# Minibinder changes against an Amycolatopsis glyoxalase

The target was a glyoxalase from Amycolatopsis.

Target sequence: MTILKTYARLWADDLDGTLPVLRELTGEEPHLRLAFERVELGAIGDFLVIAGPAAERAKYAHASATVLVDDLDEAEATLEASGATITTAKTAGPTGRFLYARHAGGAEAEYVEWTPDLVRRILG

Starting binder: MRERIRRQLRREVGYDELDDDEREEFERMFAEAMAAVGDQPPTLNTLFYYALMIEDFLERRRRRHQ

The predicted pose of the binder on its target:
């Protein structure tokens, strides 16, 4: 099992206020962007910015990272063996599979296995 | 929830600027999305999927107008 990419989640009041400095720091443009109701998402470099009013973005605030792995079953086994709690069971969707886990020290992260096409699209 | 999602995604593609064929293409794409993820309140993964779908639609449109 290999970690292919880790997104650090960032919370912001608005996306346009956050992206300029991230462009400068990463040297990249966002590879994904969406506005949906009162929340905006922006993926740039290794950052996943979740922007909007605090009450709206709080729906996603429980996890600090999105960790892309090449084998979610192996990741789950490792997490459980380490004493982590699976807080959202493995779920399949059109982008692949994911779970959420809370580590023994209290940190919570999403672990995700993307479809091969999405891996190629984002990681090249 | 379905109609709220449709309205939001229409906004993202500039639906009012689309011609009739492009609008029909959008509606087929939207129907496929609802079949794949349902019409429940979106999770973060669902929003990521919508973003990919919208980008693919807009890229296809840009290529046709070159």

All structures and binding outcomes here were computed predictions, and none was measured.

## Ile5 to Gln

Changing binder Ile5 to Gln was predicted to weaken binding. From the first helix, isoleucine had rested against target Phe36, whereas glutamine found no lasting partner. The salt bridge from binder Arg4 to target Glu37 also disappeared. A polar amide probably suited the aromatic ring less well.

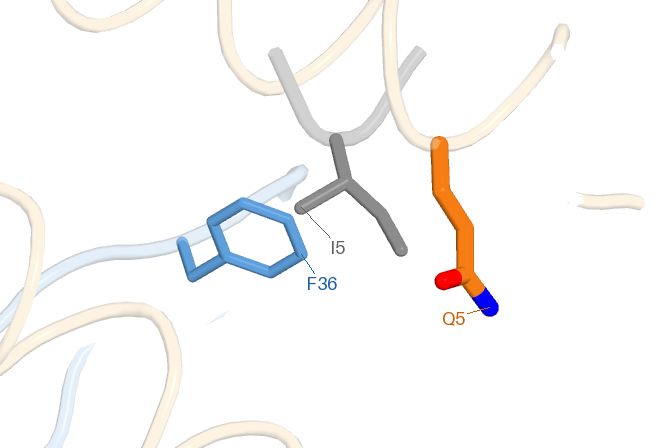
Binder Ile5 to Gln beside target Phe36, with the old side chain gray, the new one orange and target residues blue. Each close-up shows one of several predicted models, with close polar atoms joined by dashes; the text follows the consensus of the predictions, so the two can differ.

## Leu44 to Phe

The Leu44 to Phe mutant was inferior by the score. Leucine, in the third helix, had touched target Ile50 and Tyr60. Phenylalanine kept both and added Arg9, Leu41 and Leu48, so contacts alone did not explain the loss. The rigid ring may have fitted awkwardly.

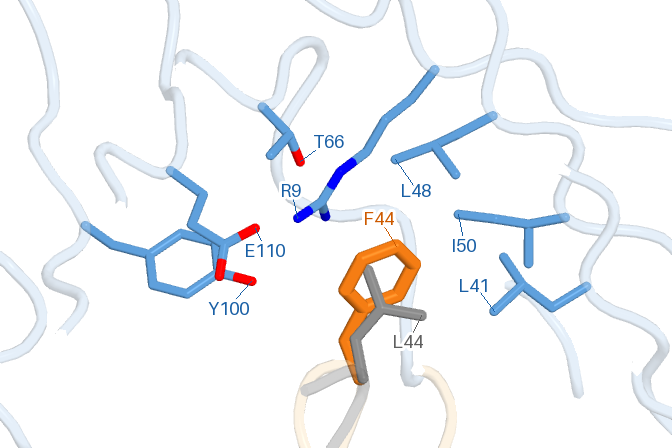
Leu44 to Phe among target Arg9, Leu41, Leu48 and Ile50.

## Tyr49 to Phe, Ile54 to Val and Glu55 to Thr

Together, Tyr49 to Phe, Ile54 to Val and Glu55 to Thr were predicted to strengthen binding, and this mutant became the running best. Phe49 lay against target Pro94 and Thr95, as tyrosine had. Val54 reached target Leu34, where isoleucine had made no steady contact, while Thr55 only grazed the surface. Better nonpolar packing may have helped, but no change could be credited individually.

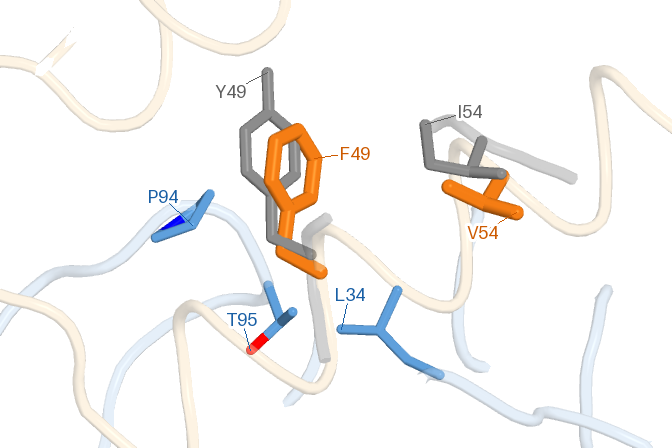
Tyr49 to Phe and Ile54 to Val, with target Leu34, Pro94 and Thr95.

## Glu12 to Asp, Leu44 to Met and Phe49 to Ile

Combining Glu12 to Asp, Leu44 to Met and Phe49 to Ile left the score about level, and the running best stood. The shorter Asp12 lost target Leu34 and a hydrogen bond to the Ala35 backbone. Met44 traded target Tyr60 for Arg9 and Leu48, and Ile49 retained the ring's partners. Gains and losses may have cancelled.

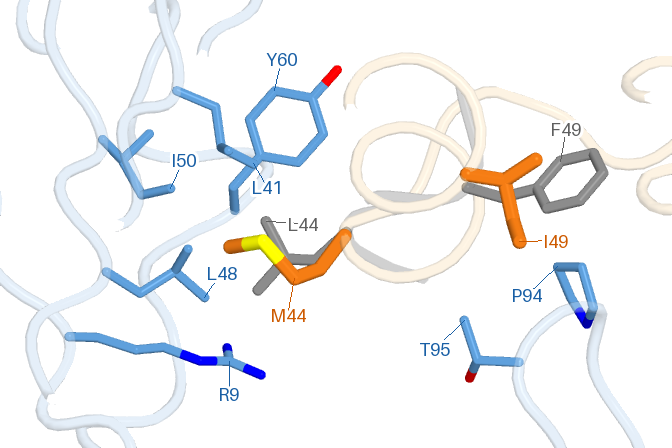
Leu44 to Met and Phe49 to Ile, with target Arg9, Leu48, Tyr60, Pro94 and Thr95.

## Gln8 to Leu, Phe49 to Tyr and Thr55 to Glu

The mutant carrying Gln8 to Leu, Phe49 to Tyr and Thr55 to Glu was far inferior by the score. Leu8 gained target Leu34 but gave up glutamine's hydrogen bond to the Glu37 backbone. Binder Ile5 also lost target Phe36, and binder Glu12 lost Ala35. Either this loosening of the first helix or the two reversions could have been responsible.

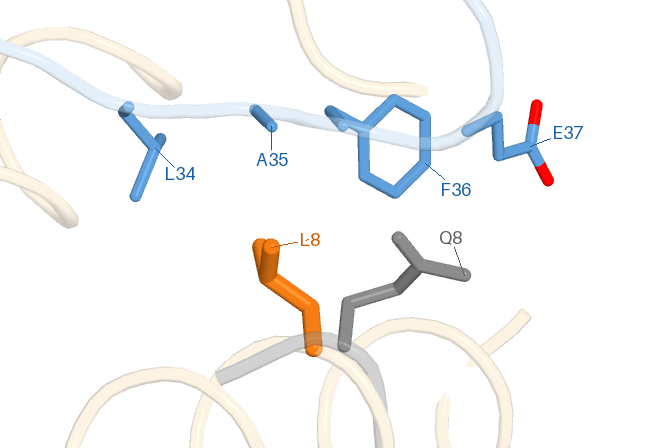
Gln8 to Leu beside target Leu34, Ala35, Phe36 and Glu37.

## Leu44 to Phe and Phe48 to Trp

Pairing Leu44 to Phe with Phe48 to Trp was predicted to weaken binding greatly. Phe48 had sat among target Leu32, Leu41, Leu48 and Trp114; tryptophan lost Leu41 and reached Tyr7 and Ala43. Two enlarged side chains may have crowded this hydrophobic surface. Phe44 had already scored poorly alone, so tryptophan's share was uncertain.

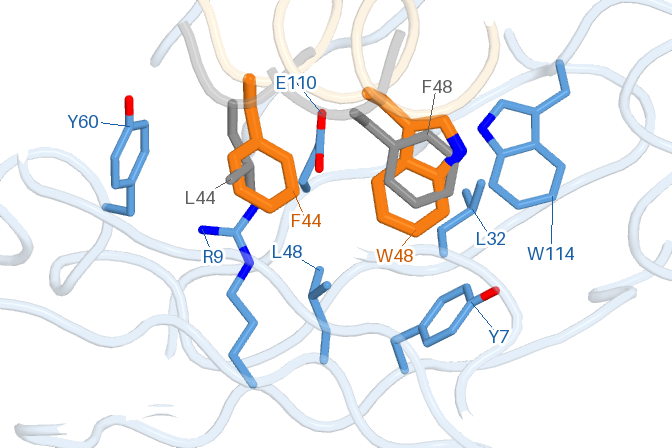
Leu44 to Phe and Phe48 to Trp near target Tyr7, Arg9, Leu32, Leu48 and Trp114.

## Gln8 to Ile and Asn45 to Asp

With Gln8 to Ile and Asn45 to Asp, the mutant was superior by the score and became the running best. Ile8 kept target Phe36 but lost the hydrogen bond to Glu37. Asp45 preserved asparagine's hydrogen bond to target Thr95 and its contact with Phe98, adding packing against Pro94 and Thr95. A closer fit to that loop was plausible, though neither change was isolated.

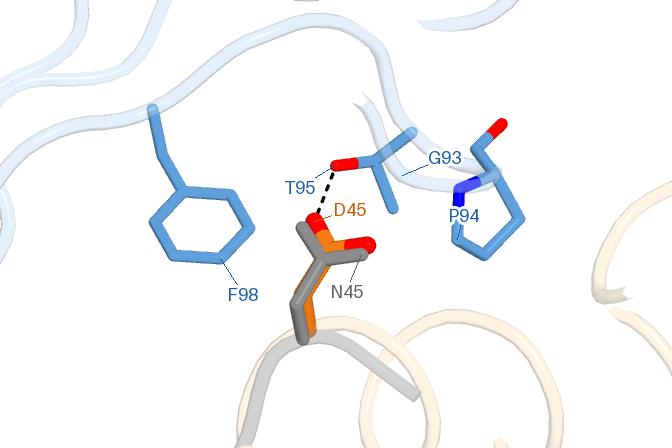
Asn45 to Asp beside target Gly93, Pro94, Thr95 and Phe98.

## Ala36 to Lys

Ala36 to Lys made little difference to predicted binding and was not kept. Both side chains, on the second helix, merely brushed target Pro94, suggesting a peripheral position with room for a charge.

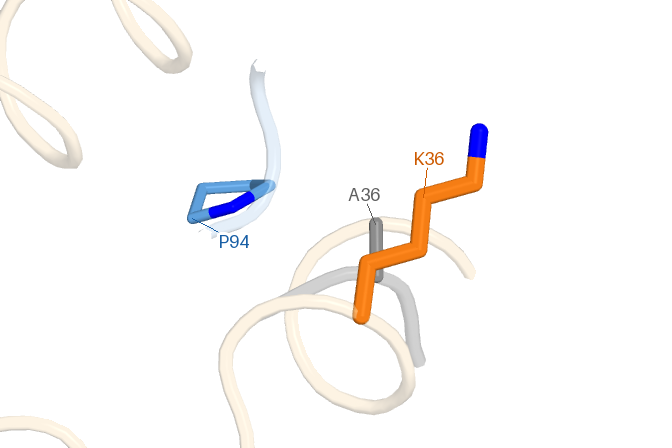
Ala36 to Lys near target Pro94.

## Ile8 to Ala and Asp45 to Asn

The mutant with Ile8 to Ala and Asp45 to Asn roughly tied the running best, which stayed. Alanine still touched target Phe36, and Asn45 hydrogen-bonded to target Glu110 instead of Thr95. Neither the larger side chain at position 8 nor the charge at 45 appeared essential, although the changes could have offset each other.

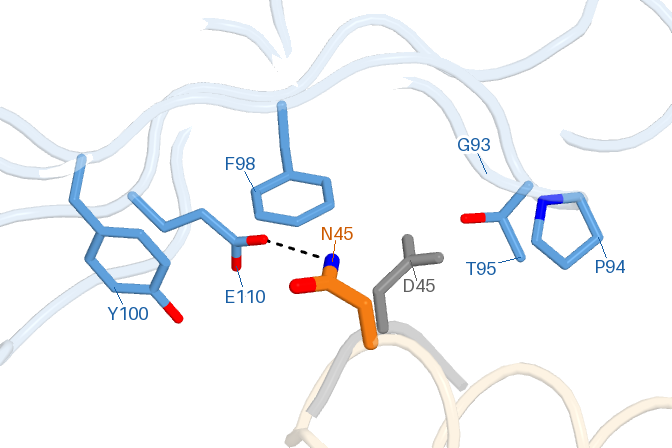
Asp45 to Asn with target Pro94, Thr95, Phe98 and Glu110.

## Glu12 to Asn

Predicted binding strengthened with Glu12 to Asn, which was carried into the running best. Asparagine preserved the contacts with target Leu34 and Ala35, including the backbone hydrogen bond, and binder Leu47 gained contact with Leu34. A neutral amide may have been cheaper to bury there than a carboxylate.

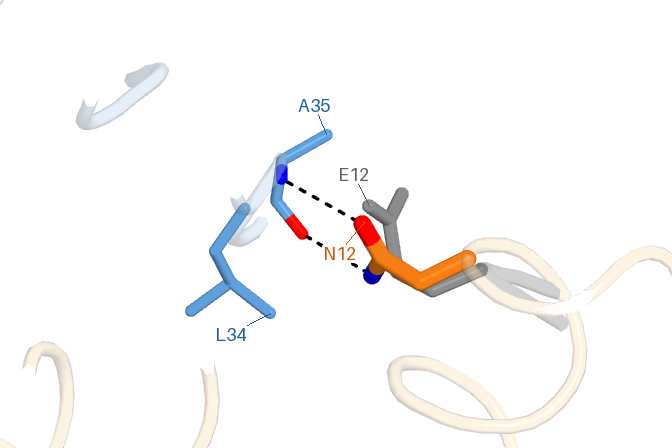
Glu12 to Asn against target Leu34 and Ala35.

## Gln40 to Tyr, Leu44 to Asp and Ala51 to Trp

A large predicted weakening of binding followed Gln40 to Tyr, Leu44 to Asp and Ala51 to Trp. Tyr40 settled against the target's Ala92 to Pro94 stretch, and Asp44 exchanged packing on target Arg9 for a hydrogen bond to Tyr100. Trp51 pressed into strands that alanine had scarcely touched. The binder shifted, and its Pro42 lost target Phe36. Excess bulk or a partly buried charge could have been the cause.

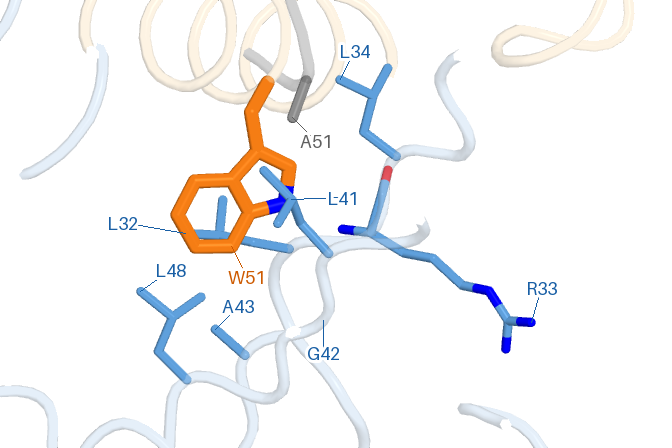
Ala51 to Trp among target Leu32, Arg33, Leu34, Leu41, Ala43 and Leu48.

## Phe49 to Leu and Tyr50 to Arg

Phe49 to Leu with Tyr50 to Arg proved far inferior by the score. Leu49 still met target Pro94, but Arg50 retained only Phe36 of tyrosine's two target partners, losing Leu34. Binder Ile5 lost Phe36 as well. Placing a charge on this nonpolar patch was the likelier problem.

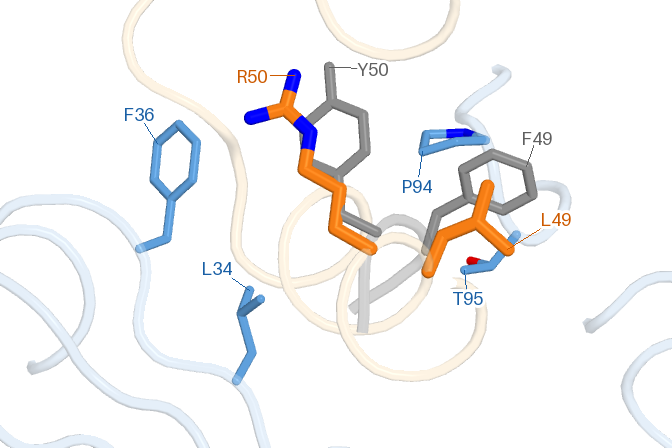
Phe49 to Leu and Tyr50 to Arg, with target Leu34, Phe36, Pro94 and Thr95.

## Leu47 to Tyr

Leu47 to Tyr was expected to weaken binding. Leucine had spanned target Leu34, Phe36 and Tyr60, while tyrosine missed Tyr60. Binder Ile5, Pro42 and Tyr50 all lost Phe36, suggesting that the ring disturbed the cluster around it.

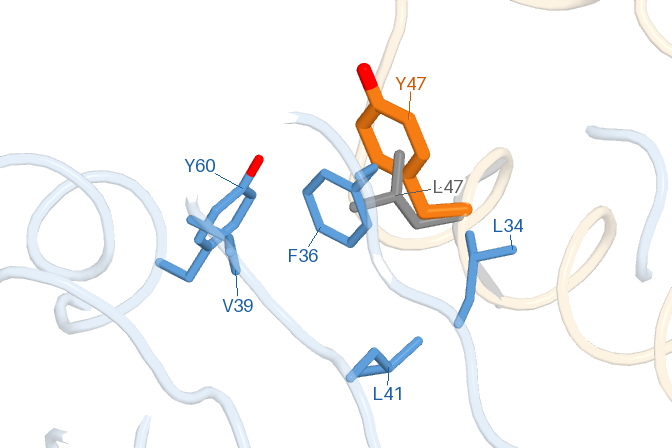
Leu47 to Tyr among target Leu34, Phe36, Val39, Leu41 and Tyr60.

## Leu47 to Pro, Ala51 to Gly and Leu52 to His

The combination of Leu47 to Pro, Ala51 to Gly and Leu52 to His was predicted to weaken binding sharply. Pro47 lost target Leu34 and Tyr60 while gaining Leu41. His52 hydrogen-bonded to target Arg121 but surrendered Leu32 and Ile122. Proline and glycine also tend to destabilize helices, so both packing and the third helix itself may have suffered.

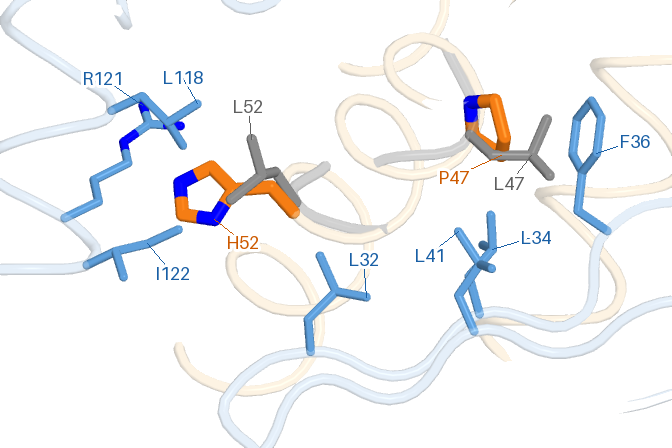
Leu47 to Pro and Leu52 to His, with target Leu32, Leu34, Phe36, Arg121 and Ile122.

## Tyr50 to Gln

On its own, Tyr50 to Gln was far inferior by the score. Glutamine still touched target Leu34 and Phe36, but binder Ile5 lost Phe36 and binder Ile8 lost Glu37. The Arg50 mutant had shown the same losses, suggesting that the aromatic ring helped seat the first helix.

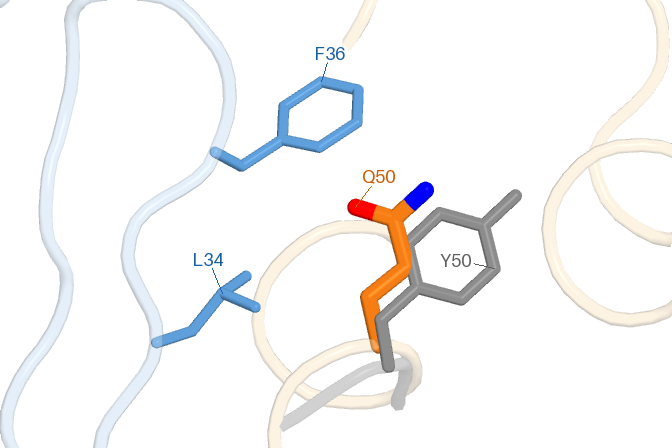
Tyr50 to Gln beside target Leu34 and Phe36.

## Ala36 to Lys, Asp56 to Glu and Arg63 to Ala

Predicted binding was essentially unchanged by Ala36 to Lys, Asp56 to Glu and Arg63 to Ala, and none was retained. Glu56 preserved the salt bridge to target Arg121, so either acid apparently served. Position 36 remained peripheral, and neither residue at 63 engaged the target steadily.

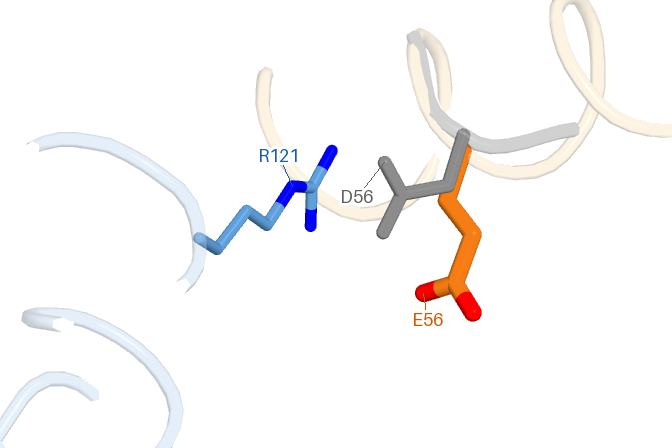
Asp56 to Glu beside target Arg121.

## The resulting design

The best design was the mutant that introduced Asn12, which also carried Ile8, Asp45, Phe49, Val54 and Thr55. It was far superior to the start by the score, with a confidently predicted interface.

Final binder: MRERIRRILRRNVGYDELDDDEREEFERMFAEAMAAVGDQPPTLDTLFFYALMVTDFLERRRRRHQ

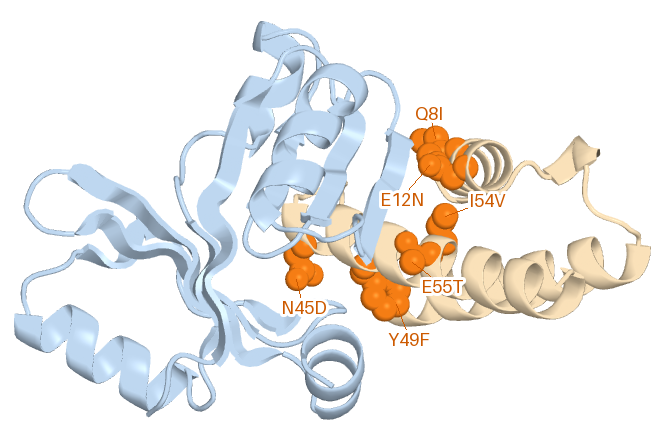
The final complex, with the target pale blue, the binder pale orange and side chains differing from the start as orange spheres.

## What the predictions favored

The predictions favored hydrophobic coverage of the target's strands, chiefly from the binder's third helix. Binder Ile5, Leu47 and Tyr50 gathered around target Phe36, and each scored better than its single replacement. Leucine suited binder position 44, with methionine apparently tolerated. Binder Phe48 covered target Leu32, Leu41, Leu48 and Trp114, while binder Leu52 linked Leu32 to the target helix bearing Leu118 and Ile122.

At the edges, the favored binder residues were asparagine at 12 for the target Ala35 backbone, aspartate or asparagine at 45 near target Thr95, a nonpolar side chain at 49 against Pro94, and an acid at 56 for Arg121.

The clearest things to avoid were glutamine at binder positions 5 and 50 and aromatic rings at 44 and 47. Tryptophan at 48 or 51, charge at 44 or 50, and helix-breaking residues were suspect, but appeared only in combinations. Extra contacts were no guarantee of stronger predicted binding.